Mutations in a minibinder designed against an HPr family phosphocarrier protein

The target is an HPr family phosphocarrier protein from Eubacteriales.

Target sequence: MKEYTYQVKNELGMHARPAGMFVKLAKQSQSVIEIQKGDKKVNVSRLLAVMGMGIRQGDTITLTVDGPDEEQVFPEVQKVCDEIL

Starting binder sequence: EEFEFDLDELPAEIKKEVVRVLEEAIRELEKIEDKGASRRESYAAIRRLMRSIARKPKSPPVASILRFIFNSNRDFSLRTYRDNFSFIKYYLLQ

Predicted starting complex, target first:
């Protein structure tokens, strides 16, 4: 299991574009990708659930990748955070 | 649970109706944007739009899906709502 804690920089927060990128990674992956903010934890394969978490600029979130291809998937998850979110 | 709808599993007729409503919402948001709305005006406009959509007759699945889509981040930029609605619309059309 790989874990990445990130403080959101994007003024739009978890809007449809970054949420859609996470959904794509989850659907192409054999790993479970989850996102957590406080007590809310959601599988990122579910577009509207991710968008509904209320993740805003400045929030701290934790992404986890757990599965047989996690070593390949984890850097892509980090890229979405670093480059888009 | 139904609030966690898998958009990929929706029946075609449900997808079509959601798309039609999203198209209407996008057009209304574009009209408001063309008038140069302030942040406060944008919030009021989005709330008014959500109420207007909620008043129209819809099947229960469509109403539930739209309510979930409209429960977005509290950052009430008209552009953000329009871009999100457009993304979801194209996601359903694929």
């Amino acid at each position: 299991m790989k874990e990445y804690t990130y403080q959101v920089k994007n003024e739009l927060g978890m809007h449809a574009r970054p949420a859609g990128m996470f959904v794509k990674l989850a659907k192409q992956s054999q790993s479970v990708i989850e996102i957590q903010k406080g007590d809310k934890k959601v599988n990122v394969s579910r577009l509207l659930a991710v968008m509904g978490m209320g993740i805003r600029q400045g929030d701290t979130i934790t992404l986890t990748v757990d599965g047989p291809d996690e070593e390949q998937v984890f850097p892509e998850v980090q890229k979405v955070c670093d480059e888009i979110l | 649970e139904e609030f966690e709808f898998d958009l990929d599993e929706l029946p075609a007729e449900i997808k079509k109706e959601v798309v039609r409503v999203l198209e209407e919402a996008i057009r209304e948001l574009e009209k408001i944007e063309d008038k140069g709305a302030s942040r406060r005006e944008s919030y009021a406009a989005i709330r008014r739009l959500m109420r207007s959509i909620a008043r129209k007759p819809k099947s229960p699945p469509v109403a539930s899906i739209l309510r979930f889509i409209f429960n977005s981040n509290r950052d009430f930029s008209l552009r953000t709502y329009r871009d999100n609605f457009s993304f979801i619309k194209y996601y359903l059309l694929q």

All structures and effects described here come from comparing predicted complexes, and none is measured.

Candidate 1. The starting design is the first reference, and it receives two mutations, N to D at position 84 and F to Y at position 87. The modelled interaction gets stronger. Both sites lie in binder helix 4. D84 keeps the asparagine's hydrogen bond to the backbone of target A16 and its contacts with A16 and M51. Y87 still covers target A16 and G20 but exchanges L47 for R17. A more polar ring and an added negative charge may suit the surroundings of that arginine, though their effects cannot be separated. This candidate becomes the reference.

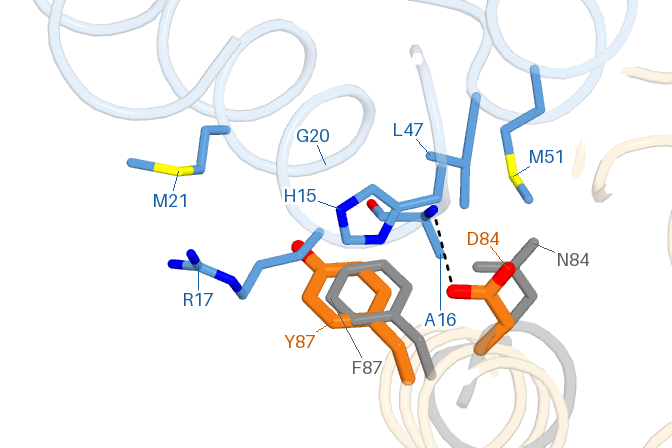
Binder positions 84 (N to D) and 87 (F to Y) near target A16, R17, G20, L47 and M51, with old side chains in gray, new ones in orange and target residues in blue. Only one of the repeated predictions is pictured each time, with dashes for its possible hydrogen bonds; a bond that most other predictions lack is treated as absent in the text.

Candidate 2. With E to V at position 2 and Y to L at position 91, the binder comes out behind in the prediction. In the reference, E2 in the N-terminal loop forms a salt bridge with target R46, and Y91 in helix 4 rests against target V23 and L47. Valine has no charge and leucine has less reach, so either could matter. The new complex is too uncertain for its contacts to be read, and the reference stands.

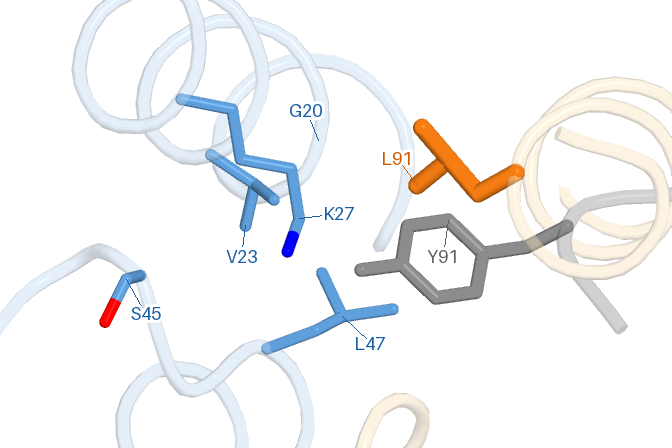
Y to L at binder position 91, near target V23, K27 and L47.

Candidate 3. A single mutation, V to L at position 18, strengthens the modelled interaction. Neither residue at this helix 1 site makes a consistent contact with the target, and elsewhere binder I69 loses touch with target L48. The contacts do not explain the gain, which may arise within the binder's own fold. L18 is carried forward.

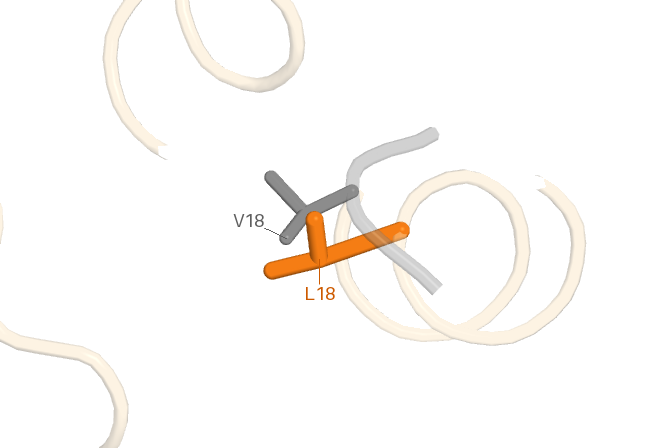
V to L at binder position 18, with no target residue near enough to show.

Candidate 4. Combining E to Q at position 2 with F to Q at position 68 leaves the prediction about level. Position 2 has no persistent target contact in either model here. In helix 3, F68 lies against target L48 and G52, whereas Q68 reaches only L48. Binder S72 gains a contact with target M51, which may offset the loss of the ring. Neither mutation is kept.

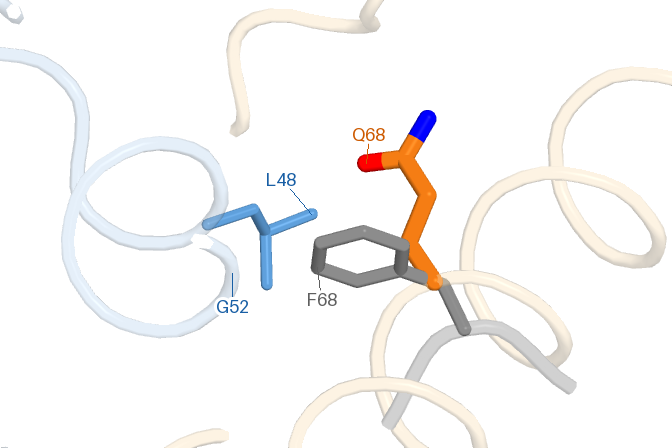
F to Q at binder position 68, beside target L48 and G52.

Candidate 5. The mutations are F to Y at position 68 and Y to L at position 91, and the modelled interaction gets much weaker. Y68 forms a hydrogen bond to the backbone of target G52 but leaves L48, while L91 holds target L47 and loses V23. The binder also settles differently: its D84 gains a hydrogen bond to target H15, and its I88 replaces Y87 against target A16. The new hydrogen bonds apparently do not repay the disturbed nonpolar contacts. L91 also appears in candidate 2, which casts suspicion on it without isolating it. The reference is unchanged.

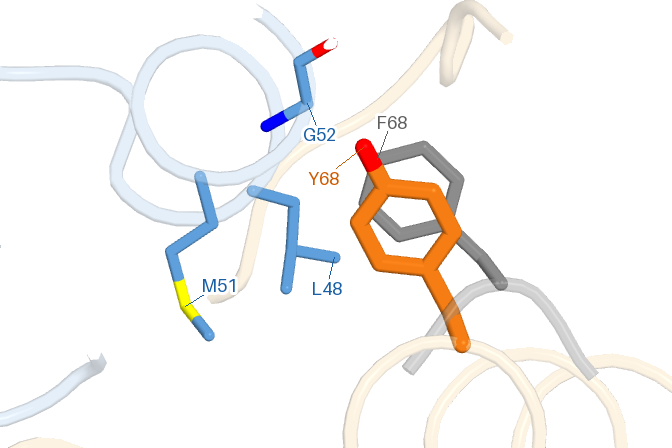
F to Y at binder position 68, near target L48, M51 and G52.

Candidate 6. F to Y at position 3, together with L to M at position 7, puts the binder far behind in the prediction. Both original loop residues lie against target L48. M7 keeps that contact, but Y3 gives it up and only grazes target R46. A hydroxyl may be poorly suited to the surface around this leucine, although the more flexible methionine could also contribute. Both mutations are discarded.

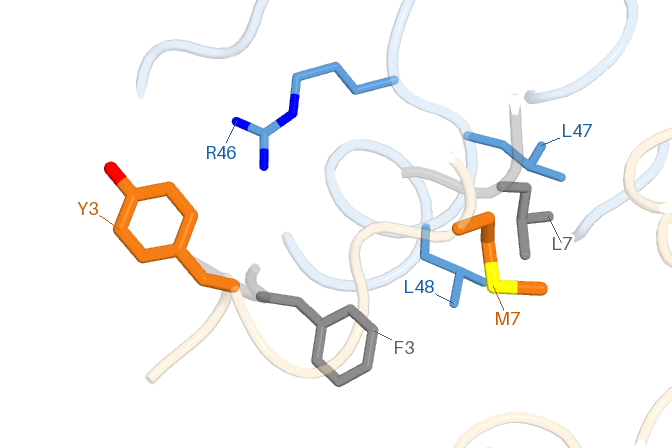
Binder positions 3 (F to Y) and 7 (L to M), near target R46, L47 and L48.

Candidate 7. This candidate carries E to Q at position 1 and S to I at position 72, and it comes out ahead in the prediction. The first residue has no lasting hold on the target in either form. In helix 3, S72 only brushes target M51, whereas I72 sits against it. Binder D84 also makes contact with M51, while binder I65 loses target L48. Better nonpolar cover of the methionine is a plausible cause, though I72 is not tested alone. Both mutations enter the reference.

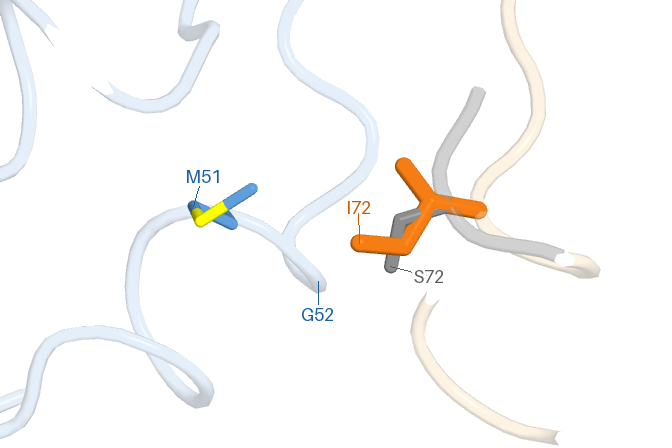
S to I at binder position 72, beside target M51 and G52.

Candidate 8. The modelled interaction gets weaker with Y to V at position 87. In the reference, the tyrosine spans target A16, R17, G20 and L47, and valine reaches only A16. Binder I65 and I88 pick up target L48, and binder Y91 picks up target K27, without making up the difference. Glycine has no side chain, so target G20 probably leaves room that a broad ring fills better than a short branch. Y87 stays.

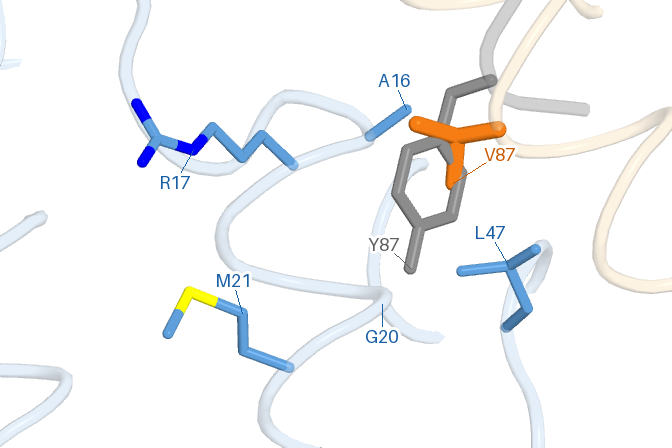
Y to V at binder position 87, facing target A16, R17, G20 and L47.

Candidate 9. Pairing E to H at position 2 with L to V at position 7 leaves the binder behind in the prediction. H2 loses the glutamate's contact and salt bridge with target R46. V7 still meets target L48, but with a shorter side chain. Binder D6 gains a contact with target L47 and hydrogen bonds to the backbone of L47 and L48, suggesting that the loop rearranges. Either the lost charge or the smaller residue could be responsible, and the reference is retained.

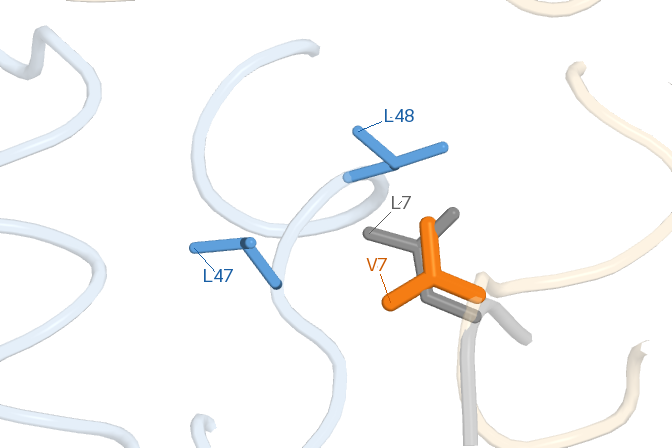
L to V at binder position 7, near target L47 and L48.

Candidate 10. M to I at position 50 and Y to I at position 81 together give a stronger modelled interaction. The sites lie in binder helices 2 and 4, and neither engages the target consistently before or after. The contacts offer no explanation, and an effect on how the helices fit together is only a possibility. This candidate is the new reference.

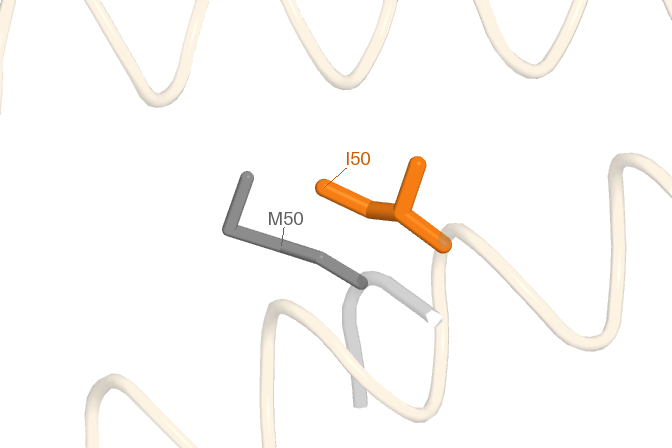
M to I at binder position 50, with the old binder laid onto the new pose and no target residue near enough to show.

Candidate 11. With E to D at position 4 and R to G at position 74, the modelled interaction weakens. Loop residue E4 has no regular partner on the target, and D4 only skims target R46. Position 74 makes no sustained target contact in either form, so lost contacts do not account for the result. Glycine tends to destabilize helices and may loosen helix 3, which carries several interface residues. The pair is dropped.

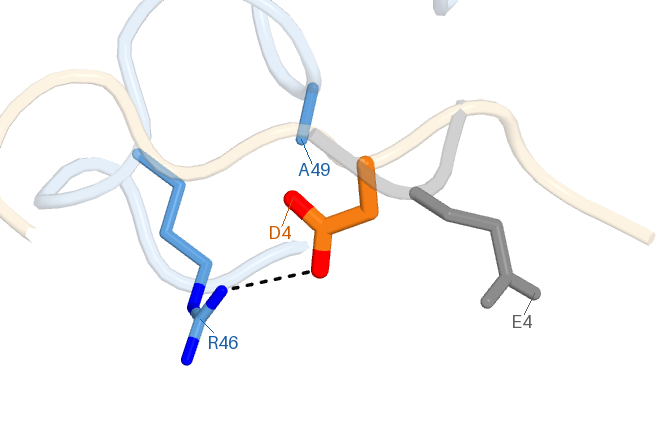
E to D at binder position 4, near target R46 and A49.

Candidate 12. Two helix 3 mutations, I to L at position 72 and F to Y at position 76, make little difference to the prediction. L72 keeps target M51 and adds G52. F76 lies against target L12 and R56, while Y76 retains only L12. Binder D6 also gains a salt bridge with target R46. These conservative replacements may each be tolerated, or their effects may cancel. The reference remains as it is.

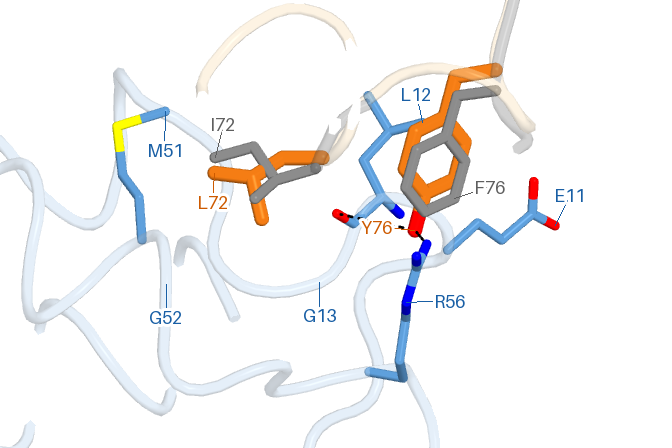
Binder positions 72 (I to L) and 76 (F to Y), near target L12, M51, G52 and R56.

Candidate 13. E to H at position 2, now with D to E at position 6, comes out about even in the prediction. H2 again loses the salt bridge with target R46, but the longer E6 lies against that arginine, which D6 only grazes. The comparison with candidate 9 suggests that V7 is the costlier mutation there, unless E6 compensates for H2 here. Neither mutation is adopted.

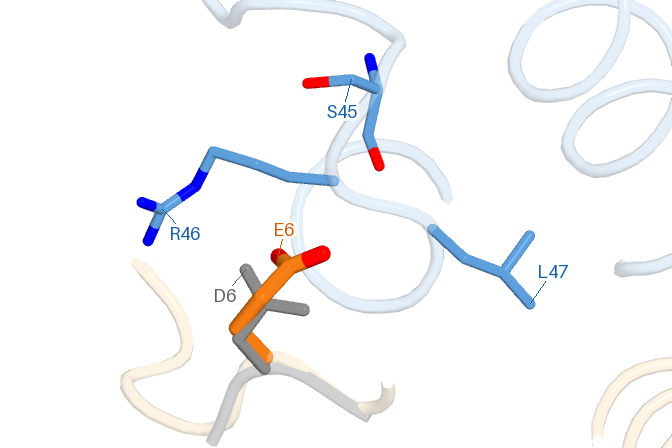
D to E at binder position 6, near target S45, R46 and L47.

Candidate 14. After K to R at position 89, the modelled interaction is essentially unchanged. This helix 4 site keeps its positive charge, and neither residue has a stable contact with the target. Binder F3 loses its contact with target L48 at no evident cost. The reference keeps K89.

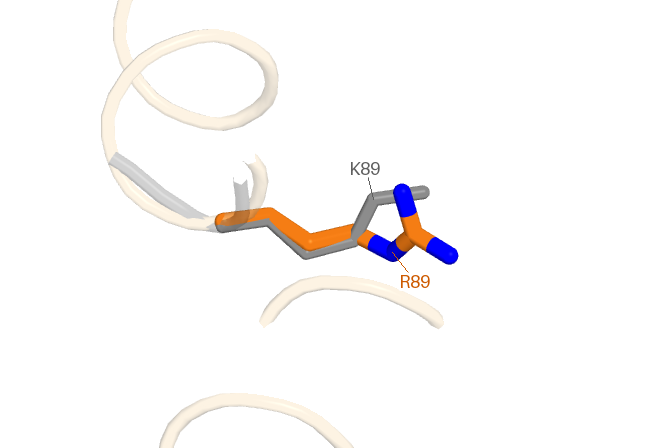
K to R at binder position 89, with no target residue near enough to show.

Candidate 15. The binder comes out ahead in the prediction with S to K at position 64 and T to S at position 80. Position 64 in helix 3 has no consistent target contact either way. In helix 4, T80 rests against target L12, which the smaller S80 only brushes. Elsewhere, binder D6 gains a salt bridge with target R46, and binder I88 moves from target M51 to L47. The mutated sites themselves gain no contacts, so the benefit may be indirect. Both mutations are carried forward.

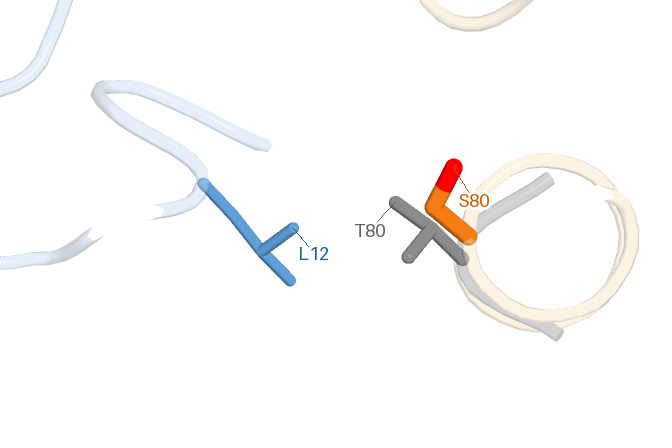
T to S at binder position 80, beside target L12.

Candidate 16. L to P at position 7 and F to K at position 76 make the modelled interaction far weaker. P7 still touches target L48, but K76 loses the ring's contacts with target L12 and R56 and only skims H15. Binder E2 loses target A49 and its salt bridge with R46, and binder I65 loses L48, while binder I88 gains L48 and M51. Proline may distort the loop, and lysine puts a positive charge where a ring met a leucine and an arginine. Either could be costly, and both are rejected.

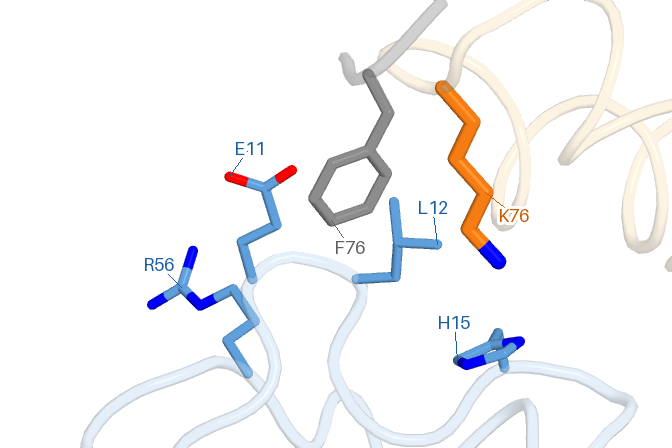
F to K at binder position 76, near target E11, L12, H15 and R56.

Candidate 15 is the best design overall. It comes out far ahead of the starting design in the prediction, and its interface is modelled with confidence. It differs from the start at Q1, L18, I50, K64, I72, S80, I81, D84 and Y87.

Final binder sequence: QEFEFDLDELPAEIKKELVRVLEEAIRELEKIEDKGASRRESYAAIRRLIRSIARKPKSPPVAKILRFIFNINRDFSLRSIRDDFSYIKYYLLQ

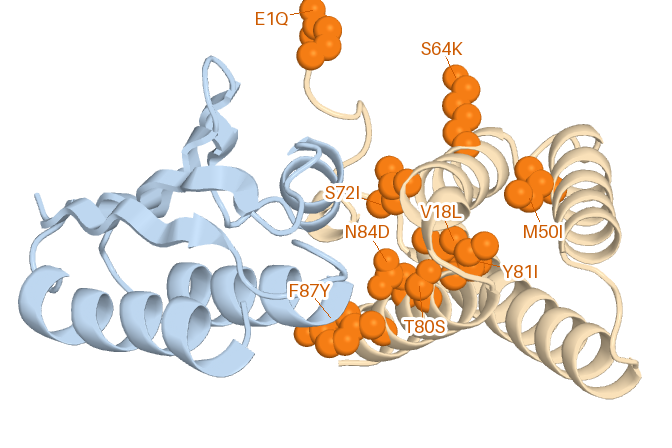
The final complex, with the target in pale blue, the binder in pale orange and side chains that differ from the start as orange spheres.

The predictions favor a binder that covers the target's helical nonpolar patch with hydrophobic side chains. Binder F3, L7, I65 and F68 surround target L48, I72 covers target M51, and I88 and Y91 meet target L47, with Y91 extending to V23. Binder F76 lies across target L12 and R56. The clearest side-chain preference is for a large ring at binder position 87, over target A16, R17 and G20, where tyrosine alone is shown to do better than valine in the models. Beside it, D84 holds a hydrogen bond to the backbone of target A16.

Around this patch, the favored design sets acidic residues against the target's basic ones: binder E2 and D6 with R46, D8 with K27, and D75 with R56. The E2 salt bridge appears replaceable, and the D8 and D75 pairs are untested. Some predicted gains come from binder sites with no direct contact, namely L18 and the I50 and I81 pair.

The predictions argue against shrinking binder position 87. Because they come only from paired mutations, the other cautions are less certain: avoid replacing L7, adding a hydroxyl to F3 or F68, shortening Y91, placing glycine at position 74, or putting lysine at position 76. In these models, extra hydrogen bonds do not rescue candidates that disturb the nonpolar fit around target L47 and L48.